# A minibinder for a SleB domain-containing cell wall hydrolase

The target is the cell wall hydrolase SleB domain-containing protein from Paracoccus litorisediminis.

Target sequence: MLIMRPLEIVLSLFLTSGVDPAQYTPADALCLTRVVYHEARGESLKGQKAVAHVVLNRAEDDRYPDDVCAVTKQPAQFAPQVRRKPGRVDEPEAFKRAAKAALGAMAGETDPTHGATHFYAPKGGTRPGWARKMRVAAVVGGHKFLKGRR

Starting binder: MSAAERERAFRRVLEELMYEVVRAYERAERDRAGSRESVEREAERAFDRETPSLSRRDRERARRMLRRFLAAIFDL

A model of the two together, with the target as the first chain:
């Protein structure tokens, strides 16, 4: 029986996916994969890549840390599970798909959100207050992606 | 050696180093005997074993990447 090896999966994809090691590191890949897995593992590949791009867009935005892992660790921004040690993954195939989406975004695949820095799932009805002050830049699967009105 | 050949050699060494570190972490987790210190000790041994062929600059580059990776694992 194969044991799920989440760090080995991320590392293998980092080394084979065309990610520029001058721009990103294996640490960045791990941190980004965890966000995608915990925030979007039920979404299509396009939807998972969209969530990955929000993190990368924040890392390029002066209002946020310029380090991917620091962006993912910001308080109250992502599911608490993102901040947990990565050694146990309940859905290994979903984790592998999240890693593929994350590493594709890091390798420069098209950003389906057109530069969004925020997202939410409208299921449950209530739009967050901050969303009223932003422009919807894309809708992908169960998420709305938003950026500043400018 | 060309810049492209140097980069390929660096990536080969980095691959070996990082897989040894990941396997050390996963052994420690599987055995429930692991500590941050034991994984870091294994990582330092792997670094010393795998990087002697690298230039000083590339060895420093590999060390920075390794330390950031360990921090991503343990400084959650």
């Amino acid at each position: 029986m194969l044991i799920m090896r989440p760090l080995e999966i991320v590392l293998s994809l980092f080394l084979t996916s065309g990610v520029d090691p001058a721009q990103y590191t294996p640490a960045d890949a791990l941190c980004l994969t965890r966000v995608v897995y915990h925030e979007a593992r039920g979404e299509s590949l396009k939807g998972q890549k969209a969530v990955a791009h929000v993190v990368l867009n924040r890392a390029e935005d002066d209002r946020y840390p310029d380090d991917v892992c620091a962006v993912t660790k910001q308080p109250a921004q992502f599911a608490p599970q993102v901040r947990r040690k990565p050694g146990r993954v309940d859905e290994p195939e979903a984790f592998k798909r999240a890693a593929k989406a994350a590493l594709g975004a890091m390798a420069g695949e098209t950003d389906p959100t057109h530069g969004a820095t925020h997202f939410y799932a409208p299921k449950g009805g209530t739009r967050p207050g901050w969303a009223r002050k932003m422009r919807v830049a894309a809708v992908v699967g169960g998420h709305k992606f938003l950026k500043g009105r400018r | 050696m060309s810049a492209a050949e140097r980069e390929r050699a660096f990536r080969r060494v980095l691959e070996e180093l990082m897989y040894e570190v990941v396997r050390a972490y996963e052994r420690a987790e599987r055995d429930r005997a692991g500590s941050r210190e034991s994984v870091e000790r294994e990582a330092e041994r792997a670094f010393d074993r795998e990087t002697p062929s690298l230039s000083r600059r590339d060895r420093e580059r590999a060390r920075r990447m390794l330390r950031r990776f360990l921090a991503a694992i343990f400084d959650l």

Every structure here is a model, and every binding outcome is a prediction drawn from that model, not a measurement.

## Helix 1 along target L11 and L15

Q: Is E to K at position 15 a predicted upgrade over the starting binder?

A: Yes, it's an upgrade, and this variant becomes the working design. Both side chains rest against target L15 from the binder's first helix, while binder F69 loses touch with target A27. The charge reversal may suit a target with acidic residues such as D20, but no new contact explains the gain.

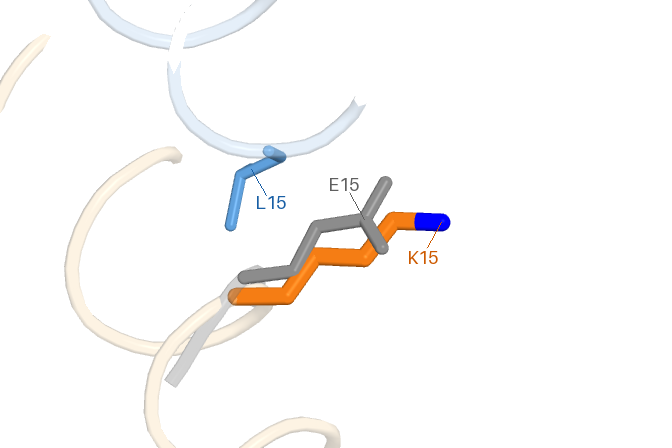
E to K at binder position 15 beside target L15, with the old side chain gray, the new one orange and target residues blue. Each close-up shows one of several predicted models, with close polar atoms joined by dashes; the text goes by what most predictions agree on, which may be fewer bonds.

Q: How does Y to T at position 19 affect the modelled bound state?

A: It is essentially unaltered, so Y19 stays. The tyrosine covers target L11, S12 and L15, whereas threonine only grazes L11. Binder V22 now reaches target L11, which may compensate for the missing ring.

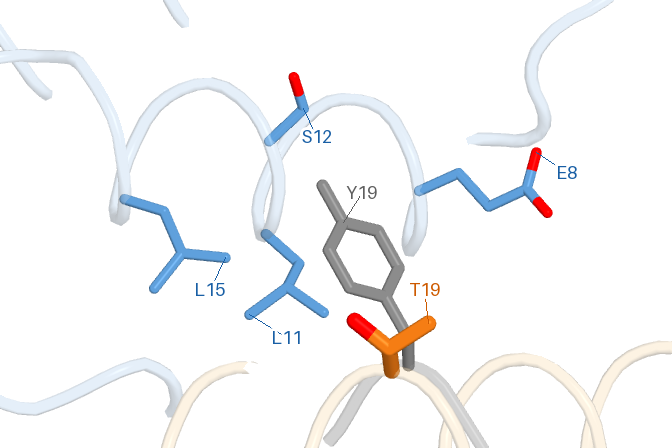
Y to T at binder position 19, with target E8, L11, S12 and L15.

Q: Do R to S at position 11 and M to S at position 18 together reduce predicted binding?

A: Yes, they reduce it sharply. Binder position 11 lets go of target P21, position 18 keeps target L11 but loses P26, and the binder shifts. Small, polar serines probably cover this nonpolar surface poorly, though the pairing leaves each mutation's share unknown.

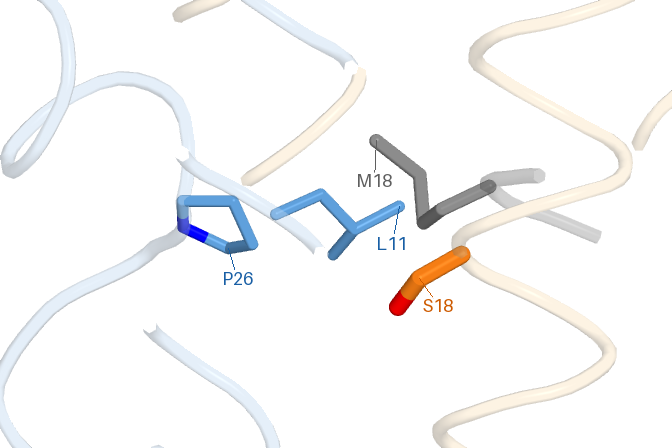
M to S at binder position 18, with target L11 and P26.

## Helices 1 and 3 around target L7 and L11

Q: Do R to E at position 23 and I to L at position 73 improve predicted binding, or are they a liability?

A: Together they're a severe liability. In helix 1, binder position 23 loses its salt bridge to target E8. In helix 3, leucine touches target L7 as isoleucine does, but binder L76 slips off target R83 and R84. This variant alone cannot say which mutation is responsible.

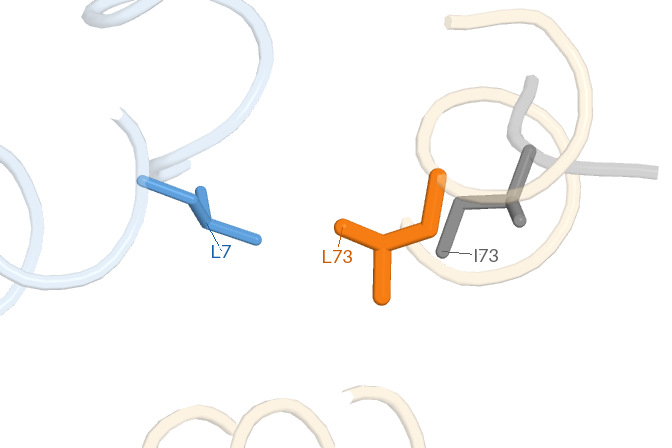
I to L at binder position 73 near target L7, with the old binder laid onto the new pose.

Q: Is Y to L at position 19 expected to be an upgrade over the working design?

A: No, it's a sideways move and is not kept. Leucine holds target L11 but gives up S12 and L15, while binder F69 gains target L7 and A27. Again the aromatic ring appears dispensable.

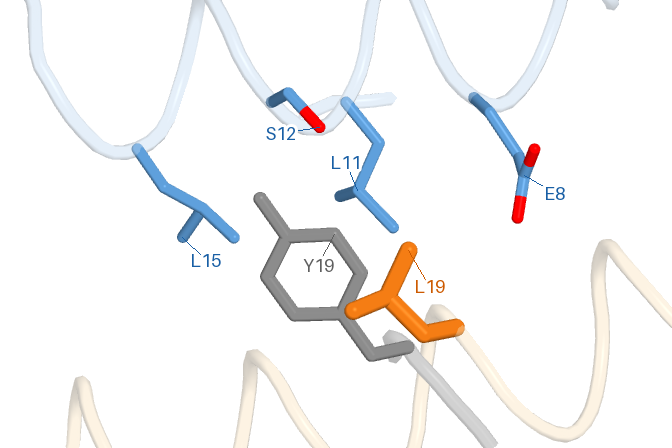
Y to L at binder position 19, with target E8, L11, S12 and L15.

Q: What does D to Y at position 75 do to the modelled bound state?

A: It destabilises it. At the end of binder helix 3, D75 makes a backbone hydrogen bond to target K73. Tyrosine instead lies along target R34 and R83 through P86, hydrogen bonding to R34 and the R84 backbone. Binder L76 loses target R83, R84 and K85, so the ring seems to displace its neighbour, while also removing a negative charge near a basic patch.

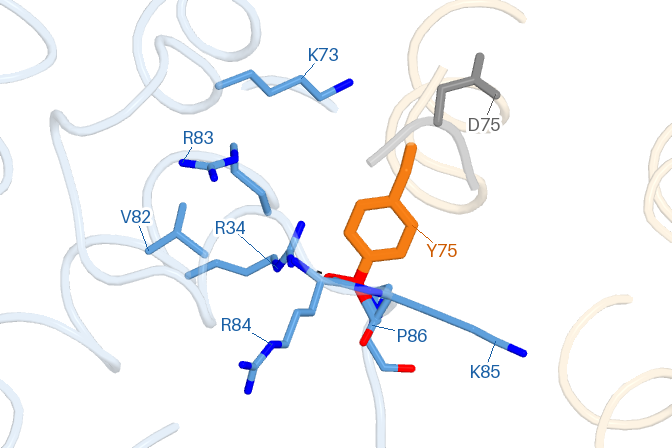
D to Y at binder position 75, with target R34, K73 and V82 through P86.

Q: Does M to R at position 18 reduce predicted binding?

A: Yes, drastically, and the model no longer places the binder reliably. Binder M18 sits against target L11 and P26, a nonpolar patch where burying arginine's charge would probably be costly.

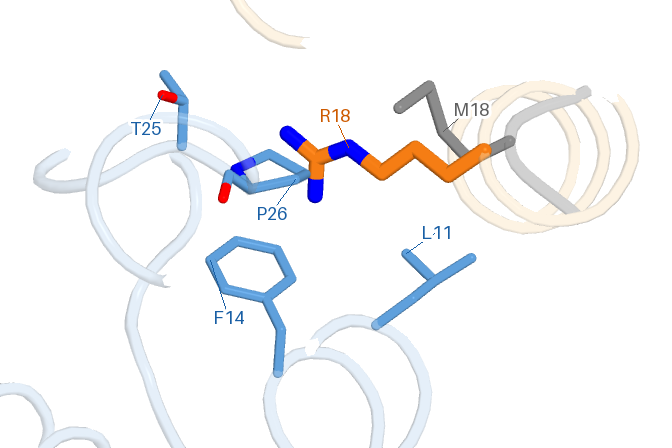
M to R at binder position 18, laid onto the earlier design's pose, with target L11, F14, T25 and P26.

Q: Does I to G at position 73 improve predicted binding, or is it a liability?

A: It's a major liability. Isoleucine nestles against target L7, but glycine hardly reaches L7 or L30. Binder M18 also loses target P26, and the salt bridge from binder E29 to target K85 breaks. Glycine likely leaves a gap and may loosen the helix.

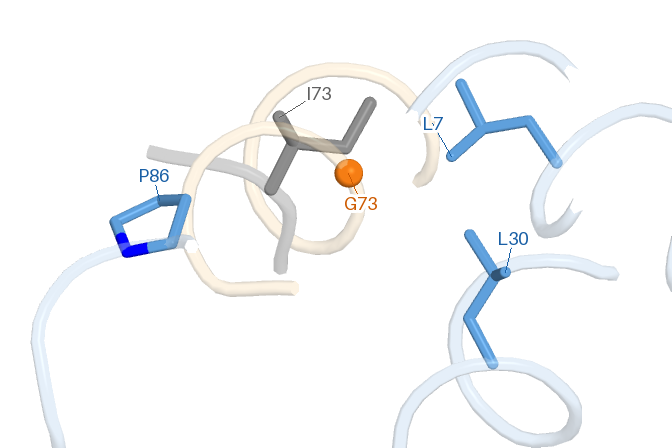
I to G at binder position 73, with target L7, L30 and P86.

## Target E8 and the face of helix 3

Q: Is R to K at position 23 a predicted upgrade over the working design?

A: No, it's a sideways move, and R23 remains. Lysine keeps the positive charge but finds no lasting partner, suggesting that arginine's salt bridge to target E8 contributes little.

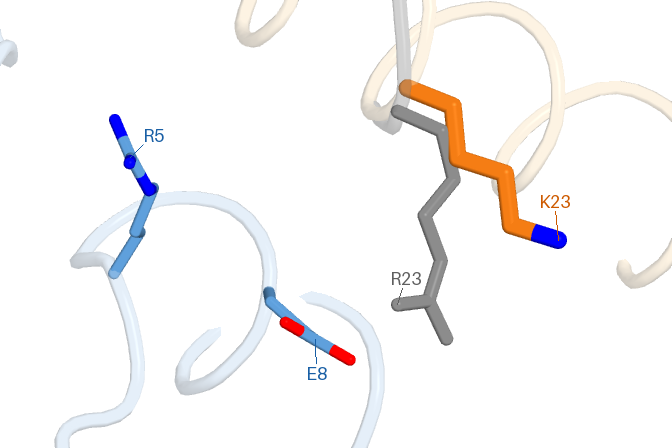
R to K at binder position 23, with target R5 and E8.

Q: How would you characterise the predicted impact of A to L at position 72 on the bound state?

A: It is heavily destabilised, and no dependable pose emerges. Binder A72 lies directly against target A27. Two such small side chains allow a close approach, and there is probably no room for leucine.

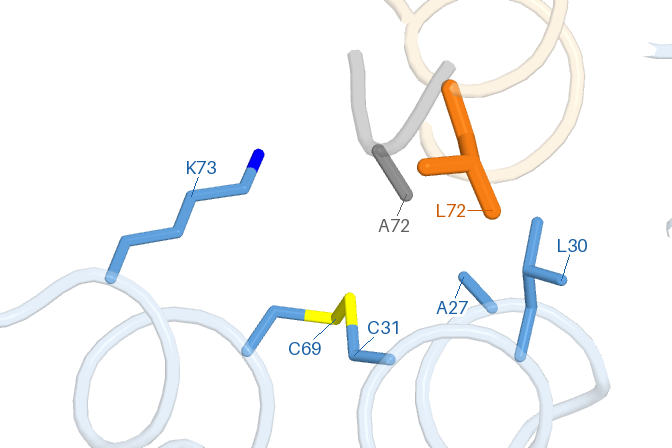
A to L at binder position 72, with target A27, L30, C31, C69 and K73.

Q: Does I to L at position 73, on its own, reduce predicted binding?

A: Yes, greatly. Isoleucine's packing against target L7 gives way to glancing contact with L7, L30, K85 and P86. Binder M18 loses target P26 and binder Y19 loses target L15, although binder R11 gains a hydrogen bond to that leucine's backbone. Leucine branches further from the backbone than isoleucine, which seems to fit this pose poorly.

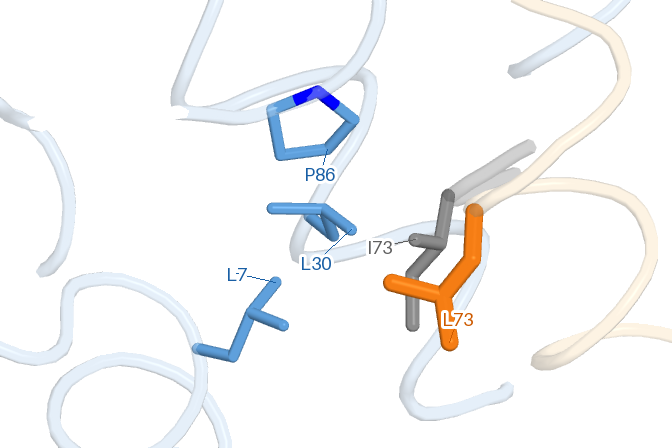
I to L at binder position 73, with target L7, L30 and P86.

Q: Does R to E at position 23, on its own, improve predicted binding, or is it a liability?

A: Neither; it's neutral and is not adopted, even though the salt bridge to target E8 becomes a meeting of like charges. This points to leucine at binder position 73 as the main problem in the earlier double variant.

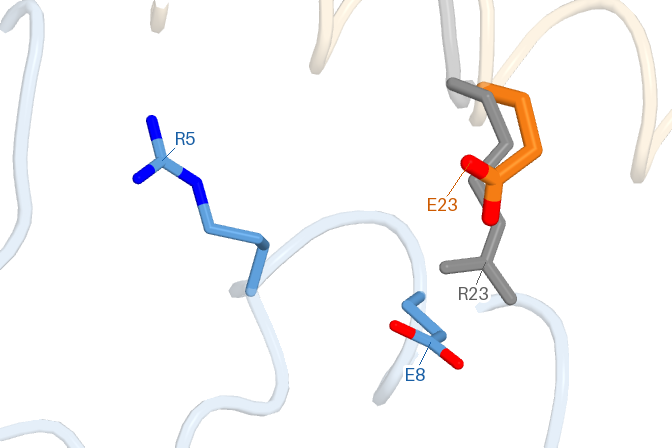
R to E at binder position 23, with target R5 and E8.

## Target P21 and P26, and the binder's C-terminal end

Q: Are M to Y at position 18 and E to D at position 26 a predicted upgrade over the working design?

A: Yes, they're an upgrade, and both join the working design. Tyrosine keeps methionine's contacts with target L11 and P26 and adds F14 and L15. The shorter aspartate retains the salt bridge to target R5 and remains near target E8. The binder shifts, bringing its L14 onto target L15 and P21 and its M65 onto target A22. The ring's wider nonpolar coverage is a plausible cause, but neither mutation is tested alone.

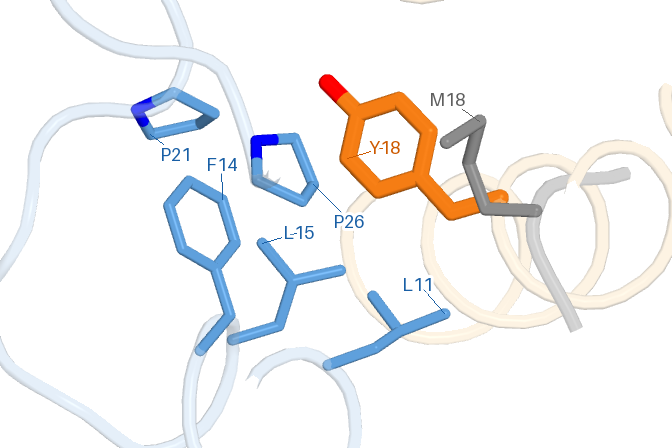
M to Y at binder position 18, with target L11, F14, L15, P21 and P26.

Q: How do L to A at position 14 and L to R at position 76 affect the modelled bound state?

A: They destabilise it. In binder helix 1, alanine keeps target P21 but loses L15. At the binder's terminus, arginine trades leucine's contact with target L30 for a backbone hydrogen bond to target K73. Both mutations remove nonpolar contact, and either could account for the decline.

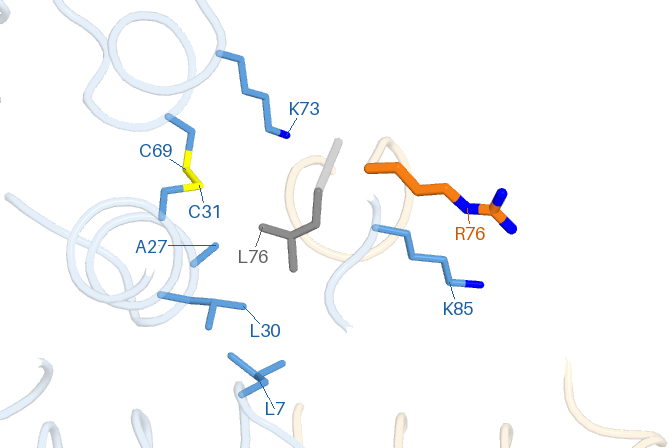
L to R at binder position 76, with target L7, A27, L30, C31, C69, K73 and K85.

Q: With binder Y18 and D26 in place, does I to L at position 73 reduce predicted binding?

A: No, it increases it, and the working design takes on L73. Either side chain meets target L7, but the pose moves again. Binder R11 forms a salt bridge with target D20, binder K15 hydrogen bonds to the target L15 backbone, and binder L14 reaches target A22. Meanwhile, binder Y18 leaves target L11 and L15. The mutation that hurts earlier helps here, probably because the binder now sits differently.

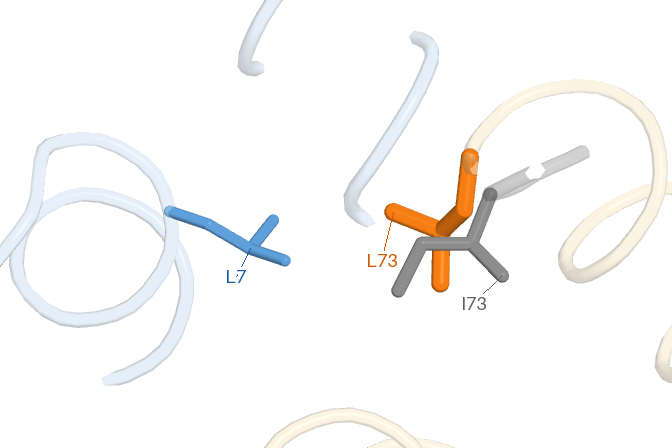
I to L at binder position 73, with target L7.

## The edges of the interface

Q: Do Y to V at position 19 and R to I at position 61 improve predicted binding, or are they a liability?

A: Neither; the pair is neutral and is left out. Valine touches target L15 as tyrosine does. In helix 3, binder R61 only brushes target A22, and isoleucine makes no consistent contact. Neither position appears to carry much of the interface.

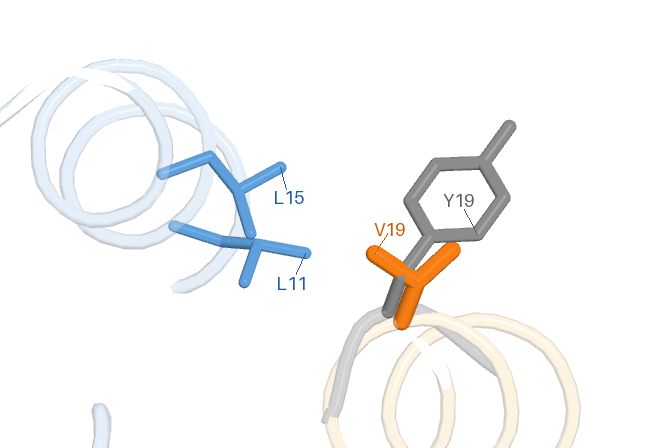
Y to V at binder position 19, with target L11 and L15.

Q: Is R to I at position 11 a predicted upgrade over the working design?

A: No, it's a sideways move, so R11 stays. Isoleucine gives up the salt bridge to target D20 but still leans on target P21. Covering that proline may matter more than pairing charges.

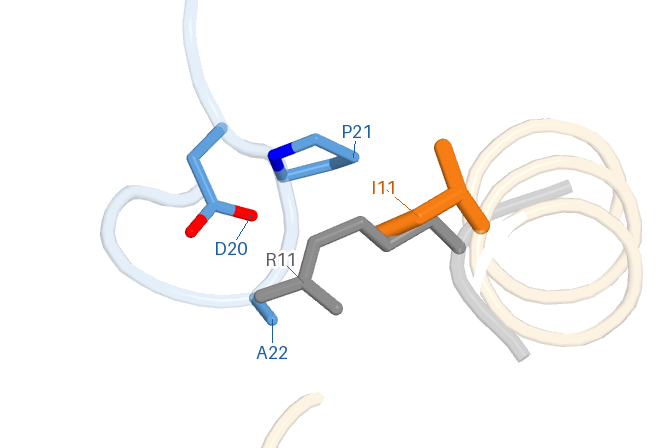
R to I at binder position 11, with target D20, P21 and A22.

Q: What does D to N at position 26 do to the modelled bound state?

A: It leaves it about the same, and D26 stays. Asparagine stays against target E8 and replaces a like-charge approach with a hydrogen bond. That looks favorable, but as at binder position 23, charge near target E8 seems to matter little.

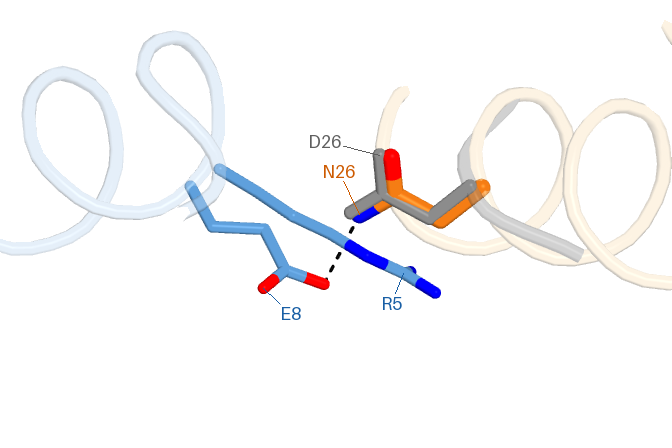
D to N at binder position 26, with target R5 and E8.

## The whole interface

The best design carries E to K at position 15, M to Y at position 18, E to D at position 26 and I to L at position 73. It is predicted to bind far better than the starting binder, with a confidently modelled interface.

Final binder: MSAAERERAFRRVLKELYYEVVRAYDRAERDRAGSRESVEREAERAFDRETPSLSRRDRERARRMLRRFLAALFDL

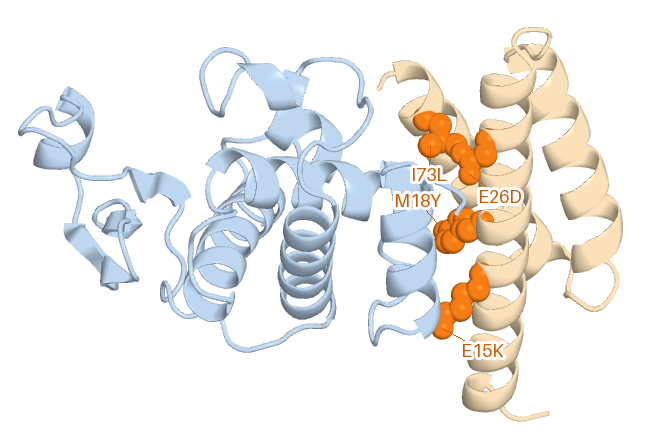
The final complex, with the target pale blue, the binder pale orange and side chains that differ from the start as orange spheres.

The predictions favor a large, uncharged side chain at binder position 18, where tyrosine covers target F14, P21, T25 and P26. They favor a branched nonpolar residue at binder position 73 against target L7, with the choice of isoleucine or leucine depending on the rest of the binder. Alanine is preferred to leucine at position 72, and lysine to glutamate at position 15.

Binder V22 and F69 add nonpolar contact and binder R68 pairs with target D28, though none is varied. Binder L14 and L76 seem worth keeping, on the evidence of one double variant. Positions 19 and 23 tolerate several side chains, and single substitutions at 11 and 26 change little in the final pose.

The predictions argue against arginine at binder position 18, bulk at 72, glycine at 73 and tyrosine at 75. Overall, they favor well-fitted nonpolar packing over tuning charges at the edge of the interface.